Mutating an antibody Fv against Spo0A

The target was the sporulation initiation factor Spo0A from Erysipelotrichaceae, possibly a single domain of it: MEDVIMQQIVNIIAKDENRREEEVYQDMCVAIDCAYDHEDASIREQWRKIPHAQDKPTPQEVIAYFADNLQVHSNVRNFQK

The starting binder was an antibody Fv, comprising VH and VL: VH: QVQLVQSEAEVKKPGSSVKVSCKASGGTSGTPIDSWVRQAPGQGLEWMGGIYPNSGRTNYAQKFQGRVTITADKSTSTAYMELSSLRSEDTAVYYCARLVYPIDSDRATQFVYWGQGTLVTVSS VL: DIQMTQSPSSLSASVGDRVTITCRASQSIIYSLNWYQQKPGKAPKLLIYAASNLQSGVPSRFSGSGSGTDFTLTISSLQPEDFATYYCQQRYSSIYTFGQGTKVEIK

Folding the sequences together gives this model.
């Protein structure tokens, strides 16, 4: 189920940026690897808070985590319109 | 350009340990992920373990869990792989590899650099 | 650990042939698959990353496809320098397992 949703999100981003889905997914994986072993320990600590089943979060887990937070912020902005 | 230079070939007796080093030089730094891969004569590639150099976190293939220890020394840009309780089937070429994500890239590309390999022969 | 199974284990082909090598993962790895080429006495060389992205400097006759569990490396017109052993590697988990390899020999 998460893989299908993830591929749909990757497809939307790829079309919007005129890029291949594989490149978009790779960008997400690279960003996570860079953040998870970032030079700055405070950044590493922030990324370790993201729930993950394995040794680091997947793109799916990162998106789910931030989507919950963004949904709260989006609801506030809609009321302000 | 990243260059990985490994320690010299070794001959070991069964039951002993070996520690192979891998020194990195040159190149634009990105976020590196260091790996150790071995290849027995006439056989395929076998991933052993890796280390995140900034945090020091390690991951080991189940086959080697308990026998392999990977460490890194950032001050000397050197990584180490130690394999204990050696057996004749541990005779192989041991490679270090470094995956680098270039920071100054329009795309999330990756480069994989390999050391020259270190032959470890285990014989009585 | 995620197991990677390549097929075939070896093949014989002529210059100019289209060659197809497959790789199957024991679970979905989405796009997180690399392909490597290795010639005797040499370290492996990255050909393709993230299933289908051609590494800089790799000839366009190499292509990769697939997602999920089933992946394919294709050489559209085999050249003399392409006789080598090819490996897939998953990078979905931090236990970066390889397939057993596919040896491509001249017929």
């Amino acid at each position: 189920m998460e893989d299908v949703i993830m591929q749909q999100i990757v497809n939307i981003i790829a079309k919007d940026e005129n890029r291949r889905e594989e490149e978009v997914y790779q960008d997400m994986c690279v960003a996570i690897d860079c953040a998870y072993d970032h030079e700055d320990a405070s950044i590493r600590e922030q990324w370790r808070k993201i729930p993950h089943a394995q040794d680091k979060p997947t793109p799916q887990e990162v998106i789910a985590y931030f989507a919950d937070n963004l949904q709260v912020h989006s609801n506030v902005r809609n009321f302000q319109k | 350009q990243v260059q990985l230079v490994q320690s010299e070939a070794e001959v070991k007796k069964p039951g002993s340990s070996v520690k192979v080093s891998c020194k990195a030089s040159g190149g634009t730094s990105g976020t590196p992920i260091d790996s150790w891969v071995r290849q027995a004569p006439g056989q395929g590639l076998e991933w052993m373990g890796g280390i995140y150099p900034n945090s020091g976190r390690t991951n080991y293939a189940q086959k080697f869990q308990g026998r392999v220890t990977i460490t890194a020394d950032k001050s000397t840009s050197t990584a180490y792989m130690e394999l204990s309780s050696l057996r004749s089937e541990d005779t192989a070429v041991y490679y270090c590899a470094r995956l680098v994500y270039p920071i100054d890239s329009d795309r999330a590309t990756q480069f994989v650099y390999w050391g020259q390999g270190t032959l470890v022969t285990v014989s009585s | 650990d995620i197991q990677m199974t390549q097929s075939p284990s070896s093949l014989s082909a002529s210059v100019g042939d289209r060659v197809t090598i497959t790789c199957r993962a024991s679970q979905s790895i989405i796009y997180s698959l690399n392909w490597y080429q290795q010639k005797p006495g040499k370290a492996p060389k990255l050909l393709i990353y993230a299933a289908s992205n051609l590494q800089s400097g790799v000839p366009s006759r190499f292509s990769g496809s697939g997602s999920g569990t089933d992946f394919t490396l294709t050489i559209s017109s085999l050249q003399p320098e392409d006789f080598a052993t090819y490996y897939c590697q998953q990078r979905y988990s931090s236990i970066y397992t390889f397939g057993q390899g596919t040896k491509v020999e001249i017929k």

Binder residues carry the prefix H: or L: for the heavy or light chain, and target residues have none. Numbering runs sequentially along each chain rather than following an antibody scheme. All structures and binding outcomes here came from a prediction model, and none was measured.

The site was a largely helical, acidic surface. In the starting model, the light chain covered the stretch from R20 to Q26, and its CDR-L3 reached the loop residue D55. CDR-H3 followed the helix from E23 to C34, with H:R107 forming a salt bridge to E23 and H:Y101 lying against V30, D33 and C34. CDR-H2 gathered around D37, just past the end of that helix. Each mutant was made from the best design so far and compared with it.

1. With L:S28->N, the target was predicted to be held about as tightly as before. The serine in CDR-L1 only grazed D3, and the asparagine made no lasting contact. Exchanging small polar residues at the rim apparently put little at stake, and the serine stayed.

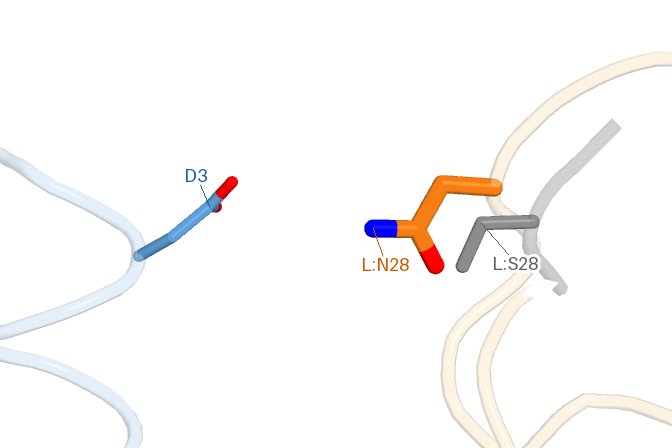
Close-up of L:S28->N near D3, with the old side chain in gray, the new one in orange and target residues in blue. The close-ups each come from a single predicted structure, whose polar contacts are dashed; a bond that most other predictions lack is treated as absent in the text.

2. The model estimated that H:N59->Q did not change binding. Both amides rested against D55, so the extra methylene found no new partner from this CDR-H2 position. Elsewhere, the salt bridge between H:R107 and E23 disappeared without an evident net cost. The mutation was not kept.

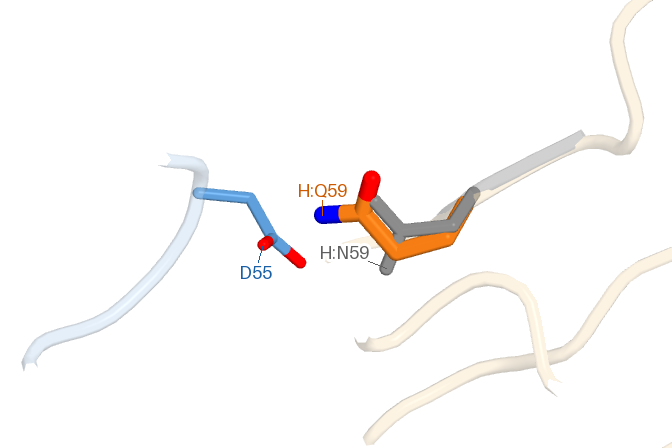
Close-up of H:N59->Q with target residue D55.

3. With H:I33->V, the predicted association seemed to hold. The isoleucine in CDR-H1 had leaned on D33, which the shorter valine no longer reliably reached. H:T31 also lost its contact with C34, and H:Y101 its packing against D33. These contacts do not explain why the outcome stayed level, and the isoleucine was retained.

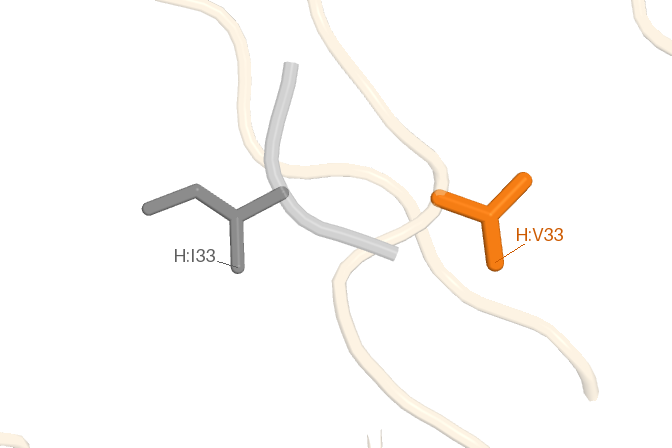
Close-up of H:I33->V, with the old binder laid onto the new pose and no target residue near enough to draw.

4. With H:P53->T, the modelled hold on the target was essentially unchanged. The proline in CDR-H2 had only brushed D37, whereas the threonine hydrogen-bonded to it through the backbone, which fits the fact that proline has no amide hydrogen to donate. Meanwhile H:I33 lost touch with D33. The new bond brought no net benefit, and the mutation was set aside.

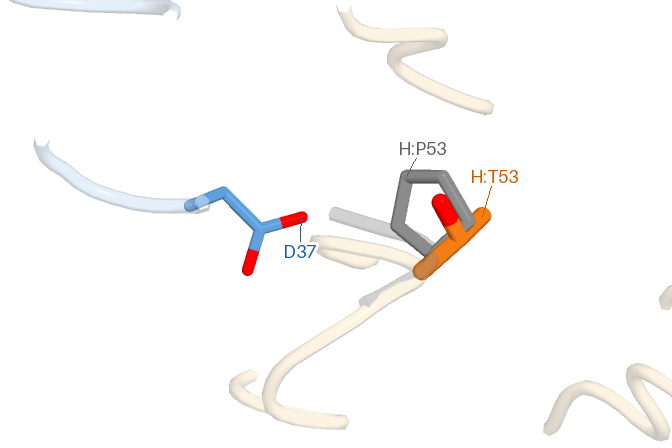
Close-up of H:P53->T with target residue D37.

5. For the H:A108->S mutant, expected binding was on par with that of the best design so far. Both residues sat against Q26 and D27 from CDR-H3. The alanine hydrogen-bonded to D27 through its backbone and the serine through its side chain, so one polar link probably just replaced another. The alanine stayed.

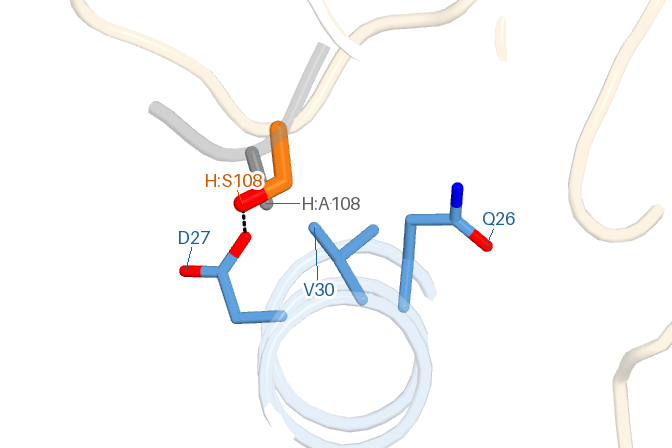
Close-up of H:A108->S with target residues Q26, D27 and V30.

6. In the model, H:R57->I seemed inconsequential for binding. The arginine in CDR-H2 had lain against Y36, with its positive charge close to that of R48. Isoleucine removed the like-charge pairing and touched R48, but gave up Y36. The gain and loss may have cancelled, and the mutation was not carried forward.

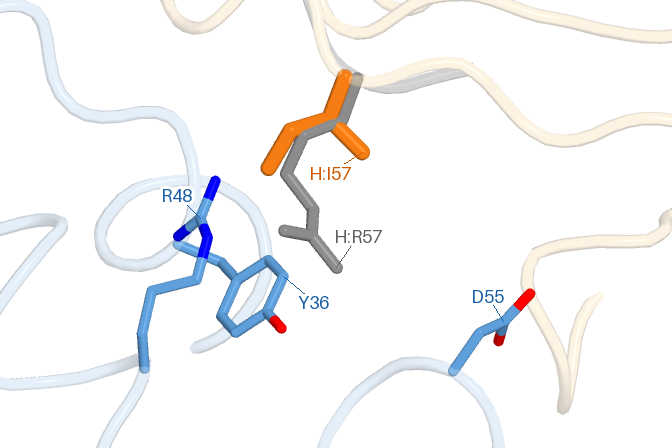
Close-up of H:R57->I with target residues Y36, R48 and D55.

7. With H:Y52->F, the target was expected to be held equally tightly. The phenylalanine ring lay against D37 just as the tyrosine had, suggesting that the hydroxyl contributed little at this CDR-H2 position. The H:R107 salt bridge to E23 dropped out again. The tyrosine was retained.

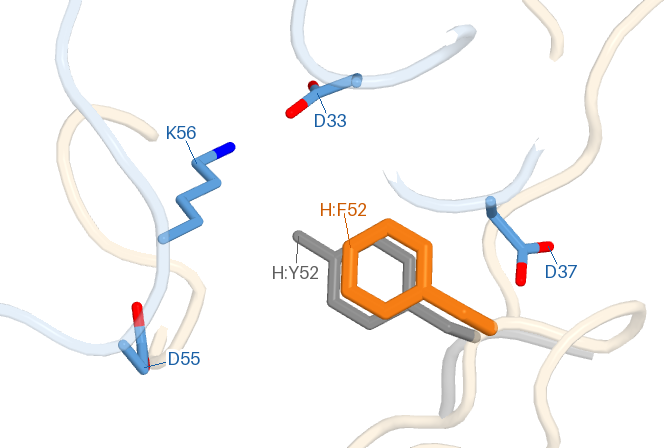
Close-up of H:Y52->F with target residues D33, D37, D55 and K56.

8. The model estimated that H:I33->A left binding about where it was. Like valine, alanine fell short of D33. The contacts of H:T31 with C34 and H:Y101 with D33 loosened too, and the H:R107 salt bridge was lost. Two truncations with level outcomes suggested that the bulk of this isoleucine mattered little, though neither earned a place in the design.

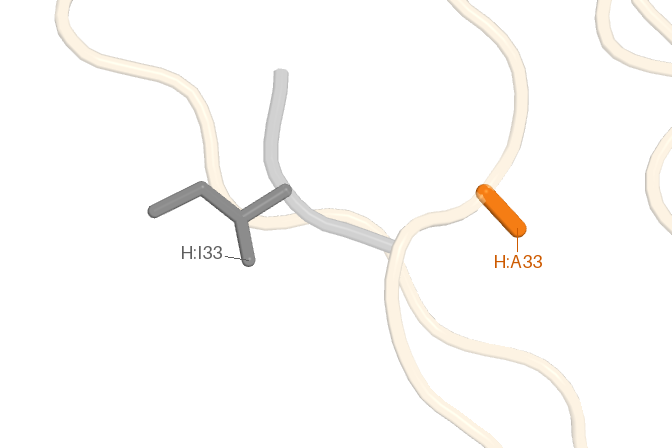
Close-up of H:I33->A, with the old binder laid onto the new pose and no target residue within drawing range.

9. With H:Y52->N, the predicted association deteriorated. The tyrosine had rested against D37, but the asparagine mutant could not be placed on the target with confidence, so its contacts could not be read. Since phenylalanine had been tolerated, the likely loss was the aromatic ring, whose broad face may both cover D37 and support the loop. The mutation was rejected.

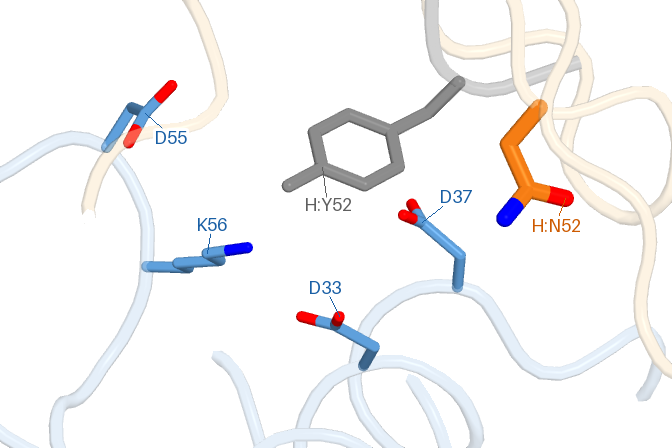
Close-up of H:Y52->N with target residues D33, D37, D55 and K56.

10. With L:Y49->H, the computed grip on the target stayed much the same. This framework tyrosine had only skimmed Q26, and the histidine settled more fully against it. In CDR-H3, H:R107 exchanged its E23 salt bridge for contact with D27, and H:A108 lost its packing against Q26. H:T31 also left C34. Contacts seemed to have been redistributed without net gain, and the mutation was not kept.

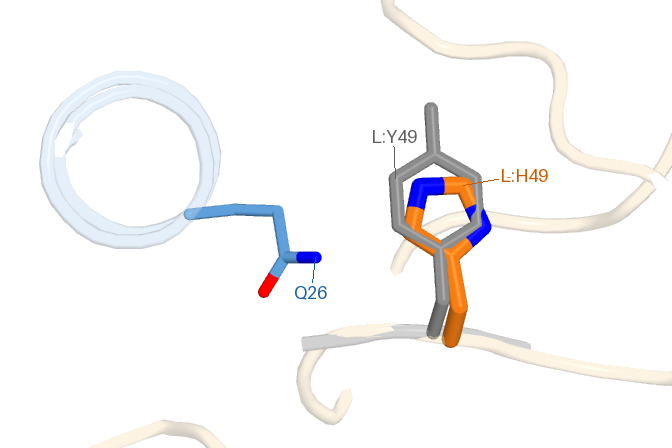
Close-up of L:Y49->H with target residue Q26.

11. For the L:N53->L mutant, expected binding was stronger than that of the best design so far. The asparagine in CDR-L2 had hydrogen-bonded to R20. Leucine gave up that bond and nestled against R20, E22 and E23. Although charged at their tips, arginine and glutamate have hydrocarbon stems, and covering these was probably worth more than a hydrogen bond for which water could compete. This mutant became the best design so far.

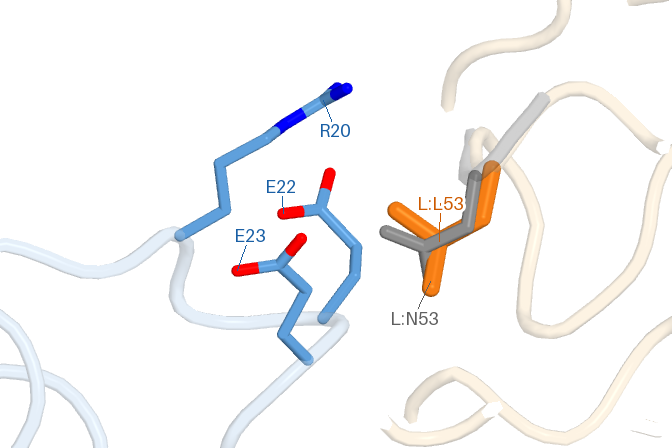
Close-up of L:N53->L with target residues R20, E22 and E23.

12. Placed in that design, H:N54->F seemed to make no difference to predicted binding. The asparagine in CDR-H2 had touched D37 and E39, and hydrogen-bonded to D37 through both its backbone and its side chain. Phenylalanine kept the backbone bond, lost the other and spread across D37, H38 and E39. Elsewhere, H:Y52 gained a hydrogen bond to D55, and L:Y49 closed on Q26. The added contacts may only have offset the lost bond, and the asparagine stayed.

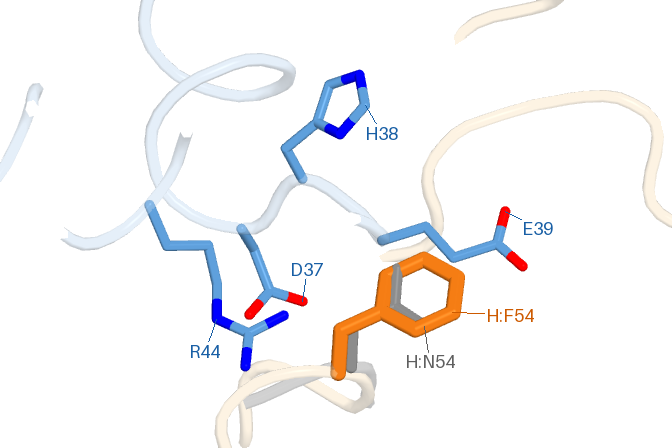
Close-up of H:N54->F with target residues D37, H38, E39 and R44.

13. With L:I30->F, the target was predicted to be held more tightly. In the best design so far, this CDR-L1 isoleucine lay against D3, M6 and Y25. Phenylalanine kept those partners and also reached Q60, while the neighbouring L:Y31 gained a hydrogen bond to Q7. Methionine and tyrosine make good partners for an aromatic ring, so the larger side chain plausibly filled this patch better, perhaps helped by the new bond next door. The mutation was carried forward alongside L:N53->L.

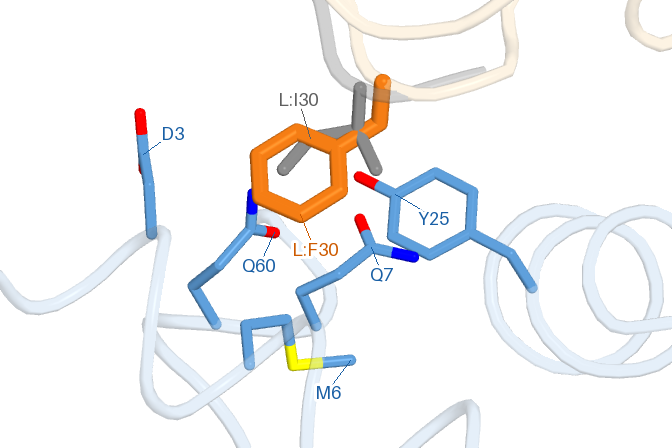
Close-up of L:I30->F with target residues D3, M6, Q7, Y25 and Q60.

14. The model estimated that H:I103->Y had no real effect on binding. The isoleucine in CDR-H3 had no persistent partner on the target, and the tyrosine made only glancing contact with E39. A larger ring apparently offered little without a surface to settle on, and it was not adopted.

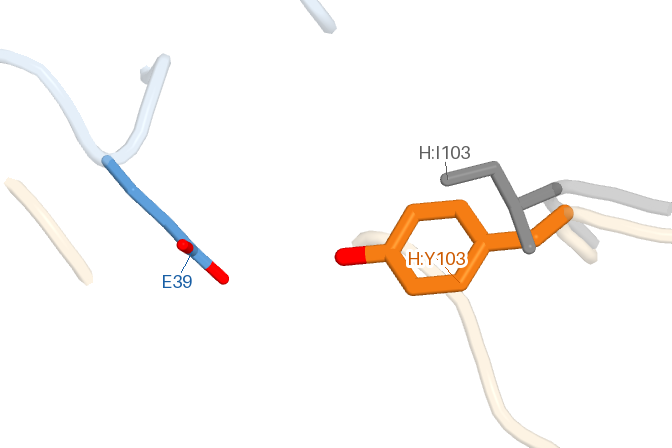
Close-up of H:I103->Y with target residue E39.

15. With H:S105->G, the modelled association appeared to hold steady. Neither residue engaged the target consistently from this part of CDR-H3. Glycine can make a loop more flexible, but any such effect did not show in the outcome. The serine remained.

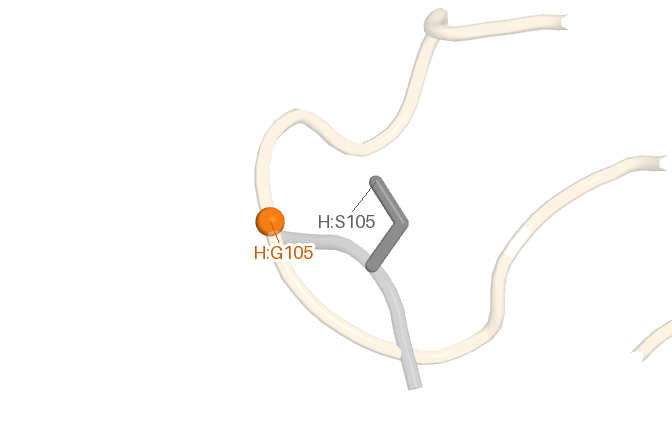
Close-up of H:S105->G, with no target residue near enough to draw.

16. With H:N54->V, the predicted hold was effectively unchanged. In this background the asparagine touched D37, H38 and E39, whereas valine touched only D37 and could not form the side-chain hydrogen bond to its backbone. The bond from the binder's own backbone survived, and H:Y52 gained one to D33. Taken with the phenylalanine mutant, this suggested that the main chain mattered more here than the side chain. The mutation was not kept.

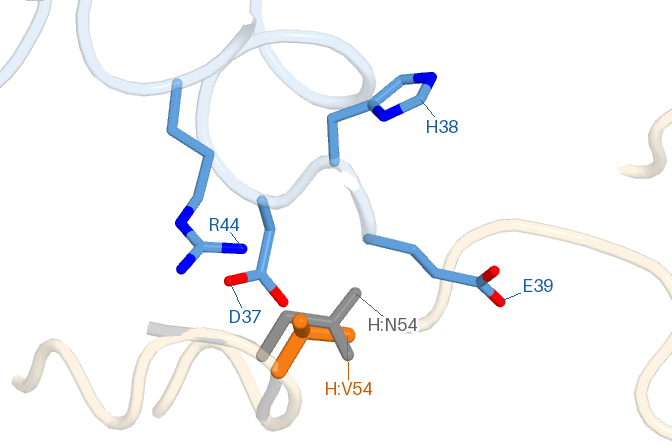
Close-up of H:N54->V with target residues D37, H38, E39 and R44.

17. For H:I33->A, now made alongside the two light-chain mutations, expected binding matched that of the best design so far. The contact with D33 was again lost, while H:Y52 picked up contact with Y36. The position thus seemed tolerant in both backgrounds, and the isoleucine stayed.

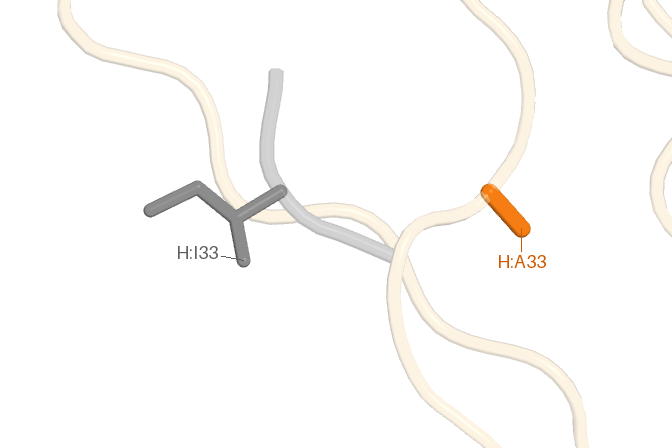
Close-up of H:I33->A, showing the old binder laid onto the new pose, with no target residue close enough to appear.

18. In the prediction, H:P32->L seemed neither to help nor to hinder binding. The proline in CDR-H1 had no stable contact with the target, and leucine only just reached D37. That was presumably too little buried surface to matter, and the proline was retained.

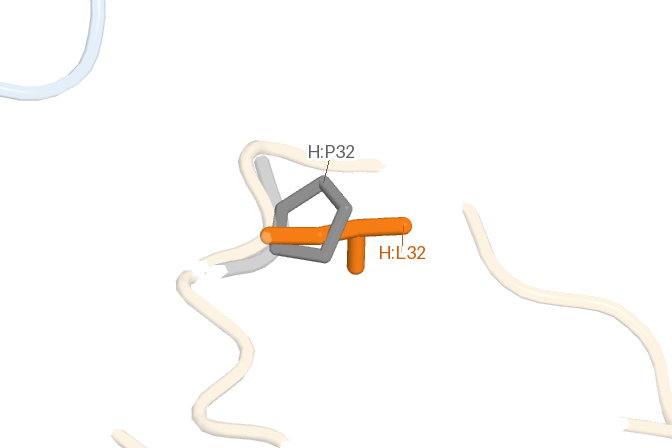
Close-up of H:P32->L, with no target residue close enough to be drawn.

The best design overall was mutant 13, which carried L:N53->L and L:I30->F. It was predicted to bind far better than the starting Fv, with a confidently modelled interface. Its sequence was: VH: QVQLVQSEAEVKKPGSSVKVSCKASGGTSGTPIDSWVRQAPGQGLEWMGGIYPNSGRTNYAQKFQGRVTITADKSTSTAYMELSSLRSEDTAVYYCARLVYPIDSDRATQFVYWGQGTLVTVSS VL: DIQMTQSPSSLSASVGDRVTITCRASQSIFYSLNWYQQKPGKAPKLLIYAASLLQSGVPSRFSGSGSGTDFTLTISSLQPEDFATYYCQQRYSSIYTFGQGTKVEIK

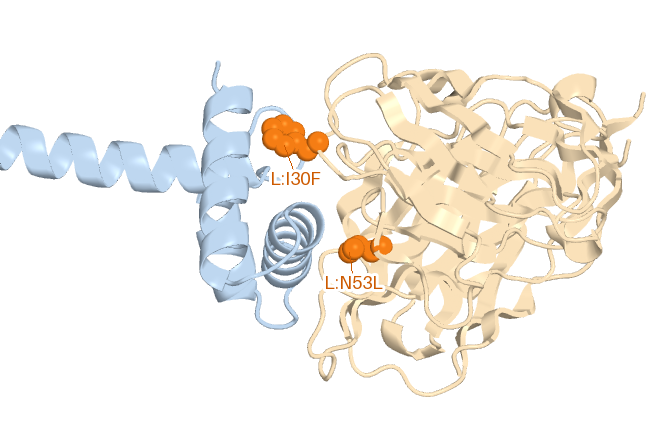
The whole final complex, with the target in pale blue, the binder in pale orange and the side chains that differ from the start as orange spheres.

Against this target, the predictions favored broader nonpolar contact from the light chain, at positions already touching the surface. They preferred phenylalanine at L:30, against D3, M6, Y25 and Q60, and leucine at L:53, across R20, E22 and E23. In the heavy chain they favored keeping an aromatic ring at H:52 beside D37, with tyrosine and phenylalanine serving about equally.

Polar contacts surrounded these positions in the final model. L:Y31 hydrogen-bonded to Q7 and E21, L:S52 to R20 and E22, L:Y92 to Q60, L:S94 to D55, H:S55 to D37 and H:Y101 to D33. None of these binder residues was mutated, so their individual worth remained unknown. H:33 tolerated smaller side chains, H:54 accepted nonpolar ones while keeping its backbone bond to D37, and the H:R107 salt bridge could be lost without a predicted net penalty.

The change the predictions argued against was replacing the ring at H:52 with a small polar side chain such as asparagine. They also gave no reward for adding bulk where it scarcely reached the target, as at H:32 and H:103, or for modest polar swaps at L:28, H:59 and H:108. Even on this acidic surface, what they favored was a hydrophobic side chain that lay closely against several target residues at once.